Student: What surface does this minibinder cover on its target, a ROXA-like winged helix domain-containing protein from an unclassified Polynucleobacter?

Tutor: A largely helical, hydrophobic patch, with acidic residues and loops around it. All the structures and binding effects here are computed, and only experiments could confirm them.

Student: The target sequence is MEKRFADPRQGATTSPEQLPNELSKQIAVLLRNLKLDQVETFMPGVAEYLSEPKPQAIFTPPEDALDIGQFKSLLSKQALVPHPQTRLLALGKTIFCNGEDMTLGQTPFTQKAWQTLAAKRLLKGSGFIANNPEDSLFEAYLAGWLIFAPNAERWL

The binder starts as SSEEEKKKIKELKEIFKKMFKILDYALENASPEDTLKLLAKVVEKKEKVLKEFPDPDVDKFAINGIHRIIFKFMLKYGSNN

The predicted pose of the binder on its target:
């Protein structure tokens, strides 16, 4: 008696059977339409998930937020570090912070700055930043994800 | 026009962010079938948007978010098969 043919009929005979089998069919249709067979294509989405902050994370935007010009000037003098609850994840040269690709659509200098932050958890620098209020380093500062830490010296 | 293009890119990313927030909520609060229906609609929206505005940054932003939702869905409903 050969009923081990994956028992799809076994699921059909019980009340929860509709949910598992129908769900598997819906997943299969979706997977066919999204071309998920390439690691390079799929892994950035996984990295977004893995870089999501914990649900209880609290980020406080700076009270007297600098404008982009002041931000650039201060960065030439002080280190910028991730907030303790900020999650950084590198996938090759792509850097995810708190569920977002911070390197996407950014200048090469900003991309390299994120790579430094991910590797060393500290950015010291001058003379990179275009006067662009949509630069992702500046946006992360405004979100409270990155903070200026004059005391974040050689304790690394 | 370059400024208008940047503004459009930002606008489209915000639309997708809102849709991904709805999908994140559905993962926790809706049936798996309803969640998949919403995801299918987001995939259709991405295809329509990129047909009208073929921008590689918008494309990558949208597909990465879709893949994130798929991964979370599979972790929740597919990890025990």

How do they meet?

Tutor: Binder helix 2 lies along the target's Leu23, Ile27, Leu30 and Leu34. Helix 3 covers Phe42, Val46 and Tyr49, with its Arg68 pairing with the target's Glu48 and Glu52. Each mutant is compared with the current lead, initially this design.

Student: What does D57Q do in binder helix 3?

Tutor: It comes out ahead in the prediction and becomes the current lead. Asp57 only grazes the target's loop residues Leu104 and Gly105, while Gln57 rests against them. A longer, uncharged side chain probably suits that nonpolar spot.

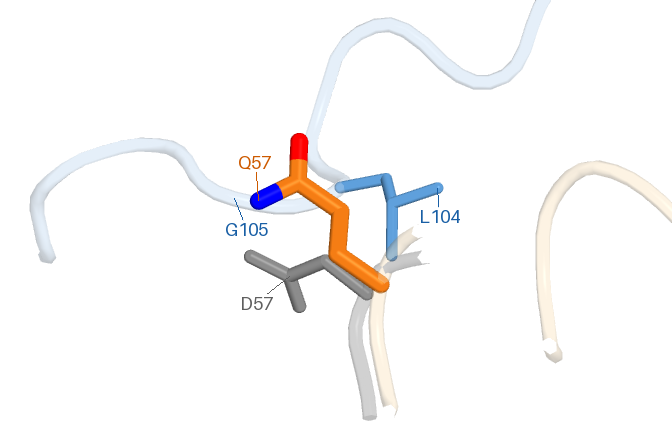
D57Q beside target Leu104 and Gly105, with the old side chain gray, the new one orange and target residues blue. Dashes in these pictures mark polar contacts in a single prediction; only those that persist from model to model count as bonds in the text.

Student: And I63L, in the same helix?

Tutor: Predicted binding is stronger, so the swap stays. Ile63 brushes the target's Leu34, and Leu63 also lightly reaches Lys35 and Thr41. Binder His67 gains a hydrogen bond to the Leu34 backbone, so leucine's shape may help its neighbor settle.

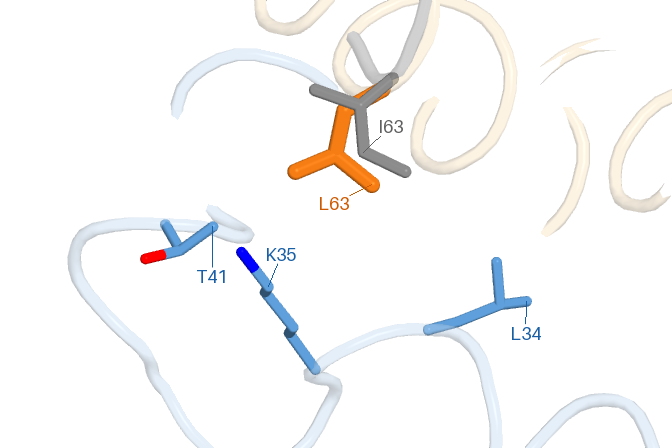
I63L with target Leu34, Lys35 and Thr41.

Student: What about N64S next door?

Tutor: It falls far behind in the prediction. Asn64 lightly touches the target's Thr41, Pro44, Gly45, Glu48 and Asp101. Ser64 hydrogen-bonds to Glu48 and the backbone of Pro44 and Gly45. That looks favorable, so the contacts don't explain the drop.

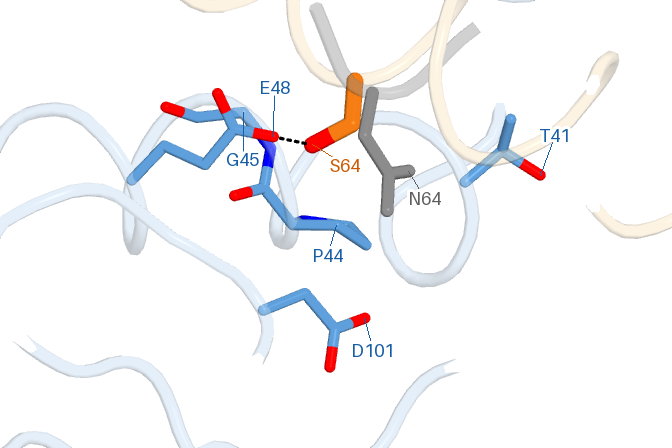
N64S with target Thr41, Pro44, Gly45, Glu48 and Asp101.

Student: How does L75V fare, late in helix 3?

Tutor: Predicted binding is weaker. Both side chains meet the target's Tyr49, but binder Phe71 loses that ring and His67 loses its hydrogen bond to the target's Thr41 backbone. The shorter valine may reseat the helix less favorably, despite some new contacts.

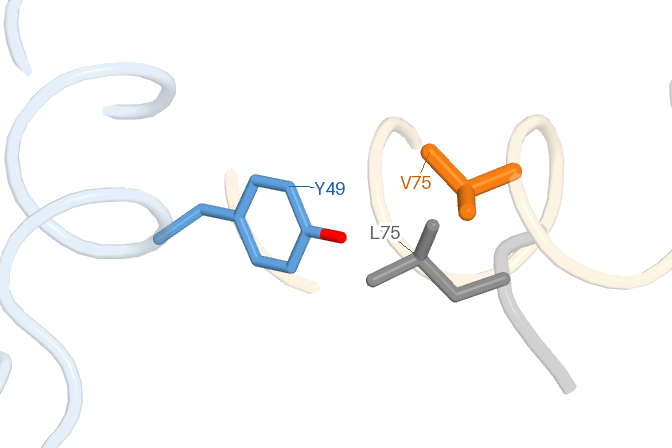
L75V beside target Tyr49.

Student: And E33D/A40E/V43P/F61I, across helices 2 and 3?

Tutor: This mutant comes out behind in the prediction, and the binder shifts. Asp33 stays marginal near the target's Leu23, and Ile61 keeps the contact with Leu104. Glu40 and Pro43 lose touch with Leu30, and Pro43 with Leu34 too. Proline may disturb the helix, but no swap is isolated.

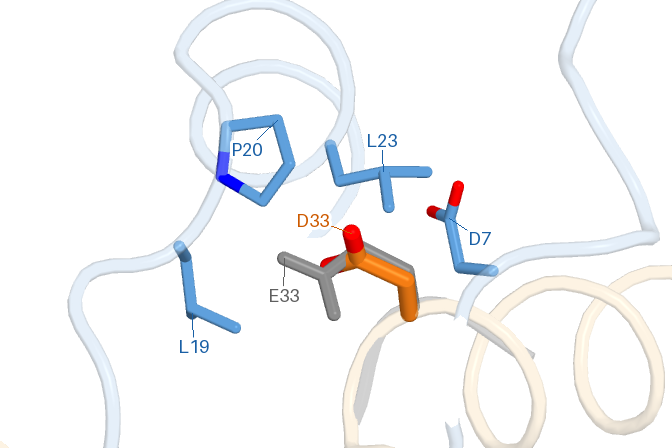
E33D near target Leu19 and Leu23, with the old binder laid onto the new pose.

Student: What happens with L36I/K37M/E47M/F61L?

Tutor: The combination weakens predicted binding. Ile36 keeps the target's Ile27, Met37 gains Leu23, and Met47 skims Val29 instead of Asn33. However, Leu61 hardly reaches Leu104, and binder Val43 loses Leu34. Those losses may outweigh the gains, though the blame can't be assigned.

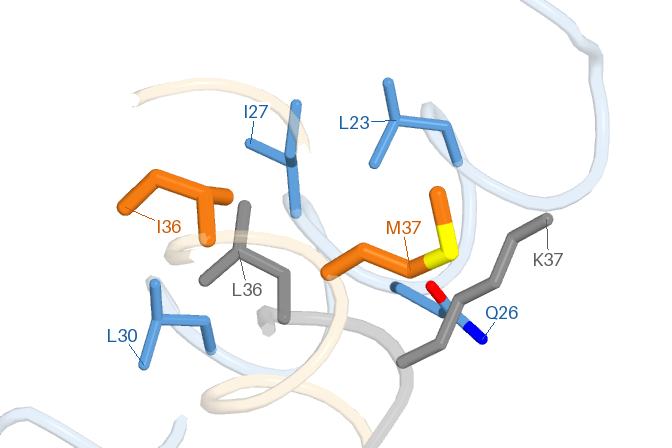
L36I/K37M with target Leu23, Gln26, Ile27 and Leu30.

Student: What about V43I in helix 2?

Tutor: The prediction is about level, so valine stays. Val43 sits against the target's Leu30 and Leu34, while Ile43 finds no lasting partner as the binder shifts. The contacts don't explain why that costs so little.

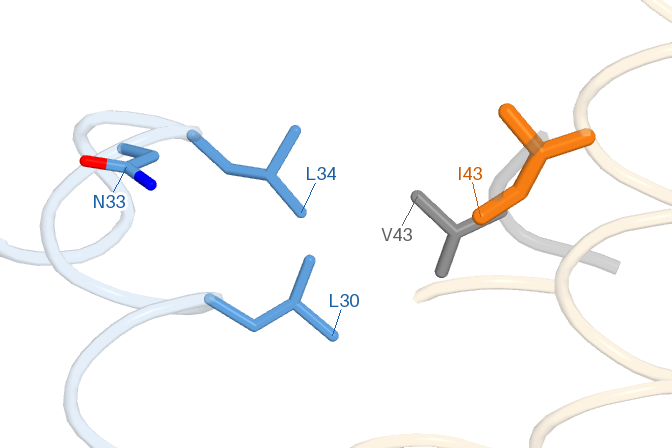
V43I near target Leu30, Asn33 and Leu34.

Student: And E47N, a turn further along?

Tutor: Predicted binding is essentially unchanged, and the current lead stands. Only a faint touch on the target's Asn33 disappears at that position. Binder Lys17 also loses its salt bridge to the target's Glu100, suggesting that pair matters little.

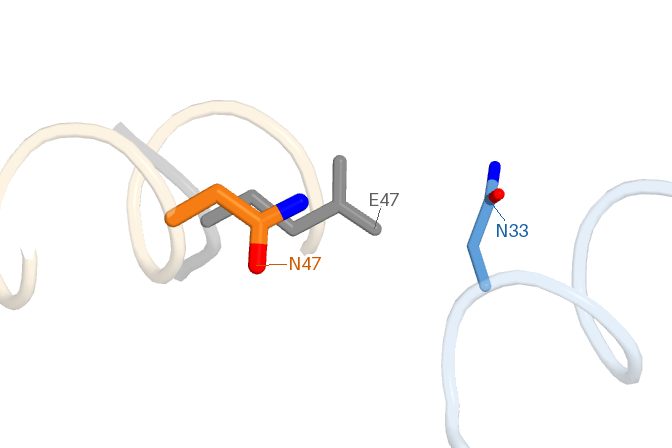
E47N near target Asn33.

Student: What does Q57I do?

Tutor: It comes out ahead in the prediction and is carried forward. Like glutamine, Ile57 lies against the target's Leu104 and Gly105. The progression from aspartate through glutamine to isoleucine suggests that this spot rewards nonpolar surface.

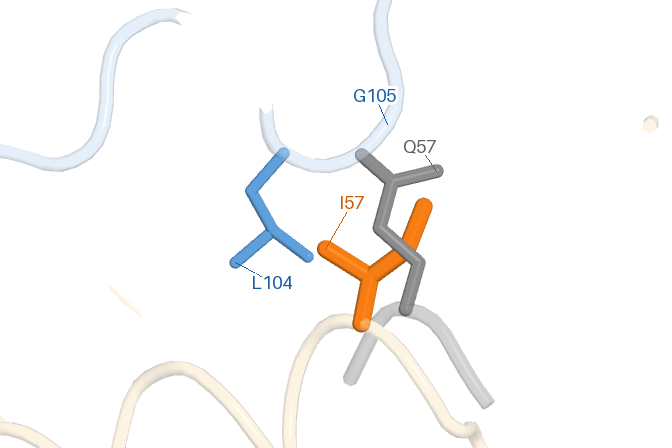
Q57I beside target Leu104 and Gly105.

Student: How about L36E/I66S/F71Y/K72E?

Tutor: Predicted binding is far weaker, with no reliable placement of the binder. In the current lead, Leu36 meets the target's Ile27, Ile66 meets Leu34, Phe71 covers Phe42, Val46 and Tyr49, and Lys72 pairs with Glu52. Polar groups on hydrophobic surface and an acid facing an acid could all hurt, but their effects can't be separated.

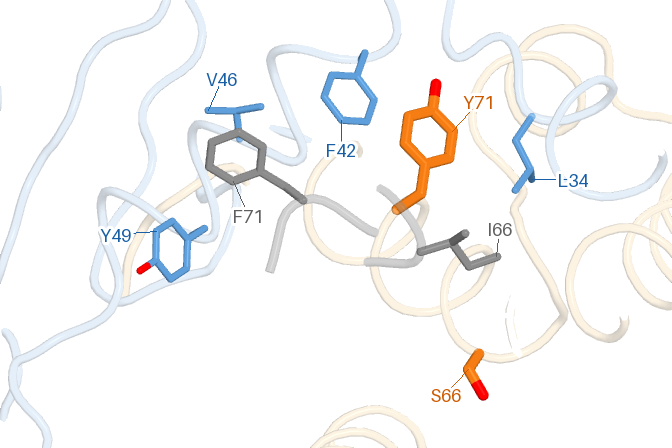
F71Y and I66S near target Leu34, Phe42, Val46 and Tyr49, with the mutant laid onto the earlier design's pose.

Student: And L63Y?

Tutor: It lands far behind in the prediction, and its position on the target is uncertain. Leu63 by now nestles against the target's Leu34. Since isoleucine and leucine both fit, tyrosine's ring is probably too bulky.

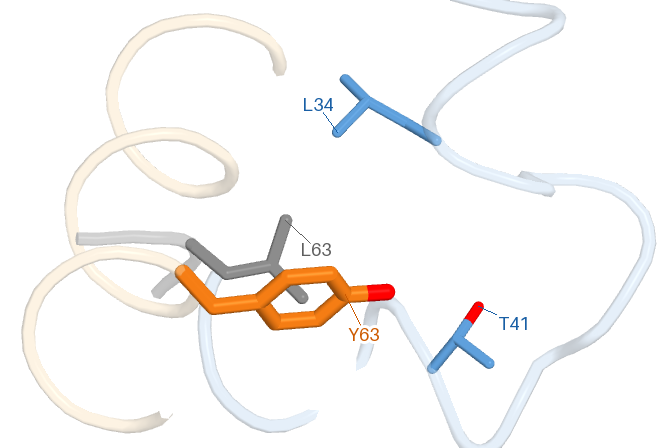
L63Y near target Leu34 and Thr41.

Student: What does A30E do in the loop before binder helix 2?

Tutor: The prediction hardly moves, and the swap isn't kept. Neither side chain holds a contact with the target, so the charge probably just faces water.

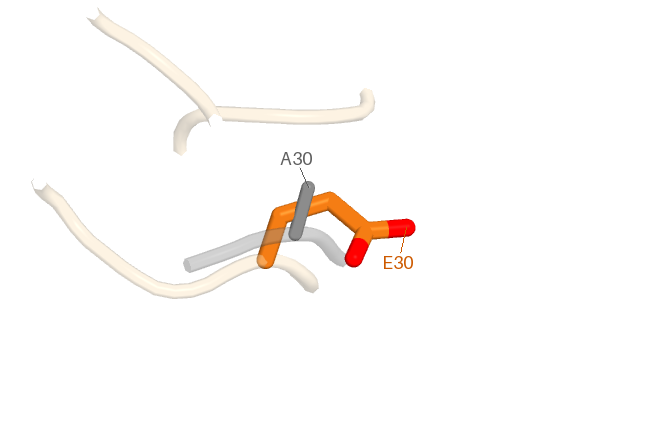
A30E, with no target residue close enough to draw.

Student: What about K72Y in helix 3?

Tutor: Predicted binding is weaker. Tyr72 leans on the target's Tyr49, as Lys72 does, but cannot form lysine's salt bridge to Glu52. Positive charge seems to suit this acidic edge better than another ring.

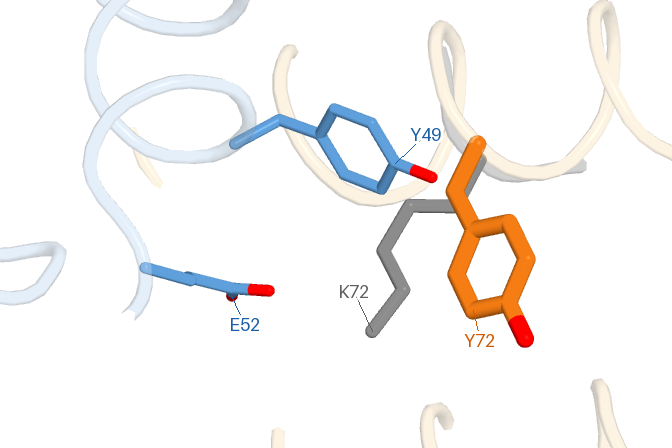
K72Y with target Tyr49 and Glu52.

Student: And K10R in helix 1?

Tutor: It is roughly even in the prediction, so lysine remains. Arg10 keeps the salt bridge to the target's Glu134 and adds packing there, while binder Lys17 loses Glu100. Either positive side chain appears to serve.

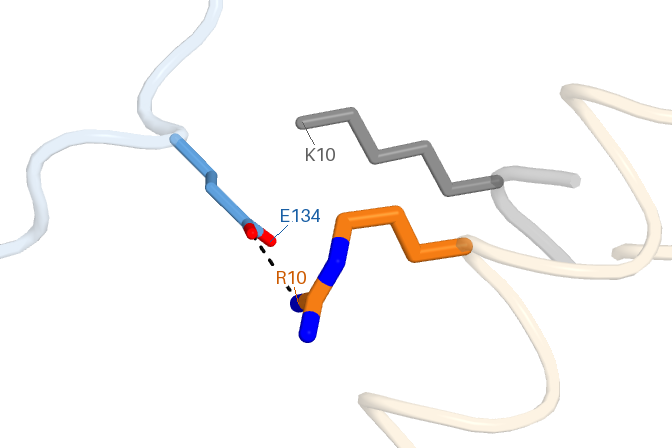
K10R beside target Glu134.

Student: Does S1M change anything?

Tutor: Predicted binding stays much the same, as does the current lead. At the binder's tip, neither serine nor methionine engages the target.

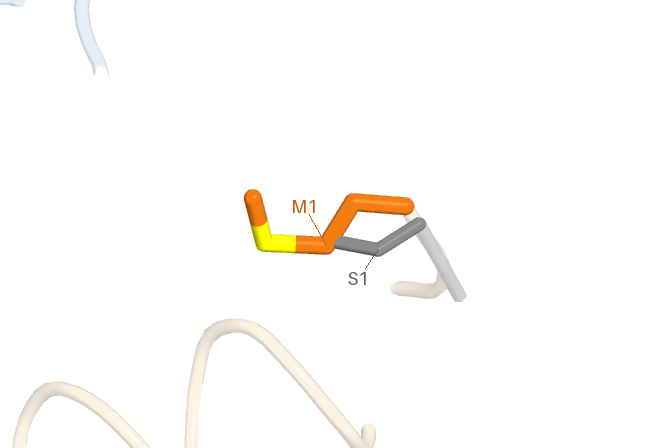
S1M, with no target residue close enough to draw.

Student: And S79G, at the binder's other end?

Tutor: That is a tie in the prediction, and serine stays. Neither residue holds on to the target. Binder Leu36 picks up the target's Leu23 and His67 the target's Leu36, without evident benefit.

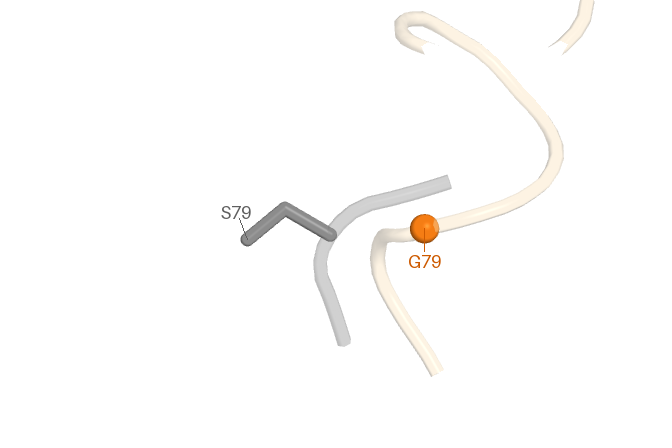
S79G, with no target residue close enough to draw.

Student: What about S1M/P32L/A40V/S79G?

Tutor: This mutant comes out ahead in the prediction and becomes the current lead. Ala40 only grazes the target's Leu30, whereas Val40 presses against Leu30 and Gln26. The other swapped positions have no persistent contact before or after, and S1M and S79G are neutral alone. Better filling by valine is plausible, but A40V is never separated from P32L.

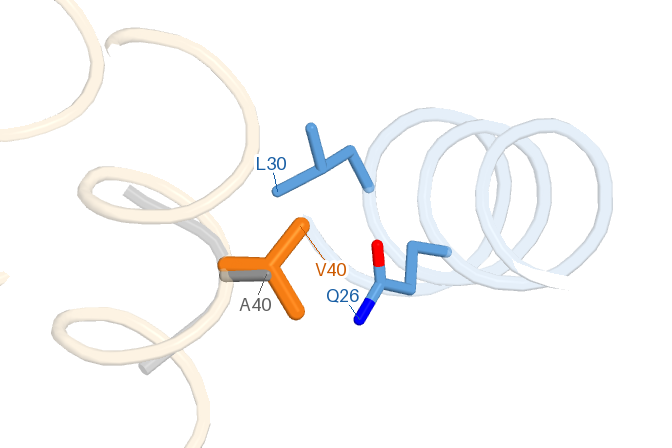
A40V with target Gln26 and Leu30.

Student: And I66Y in helix 3?

Tutor: Predicted binding is weaker. Tyr66 keeps isoleucine's contact with the target's Leu34, but binder Ile70 loses the target's Leu36. The larger ring may push its neighbor away.

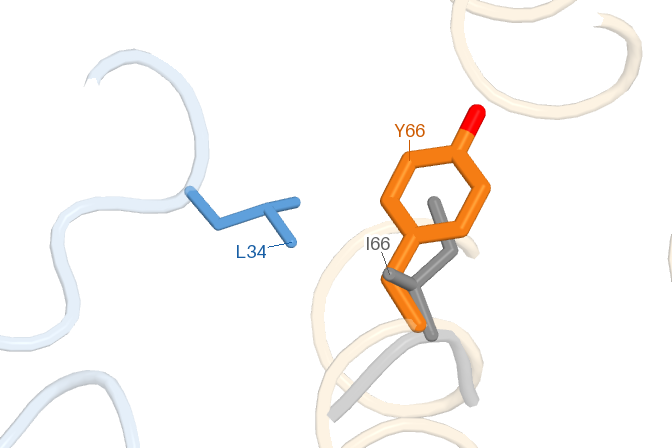
I66Y beside target Leu34.

Student: Which design is best overall?

Tutor: The one carrying S1M/P32L/A40V/D57I/I63L/S79G. It is far ahead of the start in the prediction, with a confidently modelled interface.

Its sequence is MSEEEKKKIKELKEIFKKMFKILDYALENASLEDTLKLLVKVVEKKEKVLKEFPDPIVDKFALNGIHRIIFKFMLKYGGNN

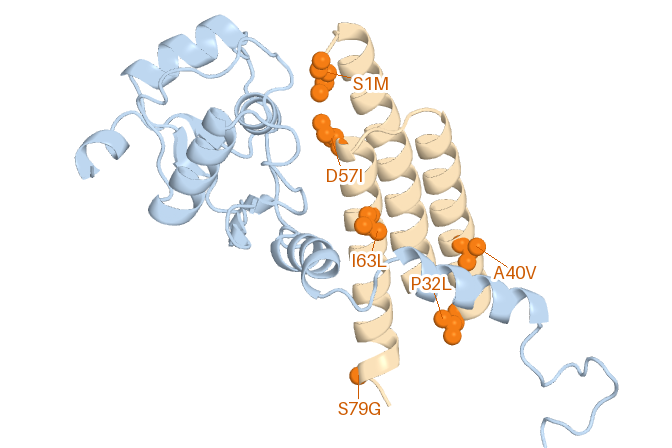
The final complex, with the target pale blue, the binder pale orange and side chains that differ from the start as orange spheres.

Student: So what does this target want from a binder?

Tutor: The predictions favor well-fitted hydrophobic side chains. On helix 2, binder Leu36, Leu39, Val40 and Val43 cover the target's Gln26, Ile27, Leu30 and Leu34. On helix 3, Ile57 suits the target's Leu104 loop, Leu63 and Ile66 suit the area around Leu34, and Ile70, Phe71 and Leu75 cover the patch from Phe42 to Tyr49.

They also favor keeping the binder's polar partners: His67 bonding to the target backbone, Arg68 pairing with Glu48 and Glu52, and Lys72 nearby, although its salt bridge is absent from the final model.

They argue against tyrosine at binder positions 63, 66 and 72, shortening Asn64 to serine or Leu75 to valine, and making several hydrophobic contact positions polar at once.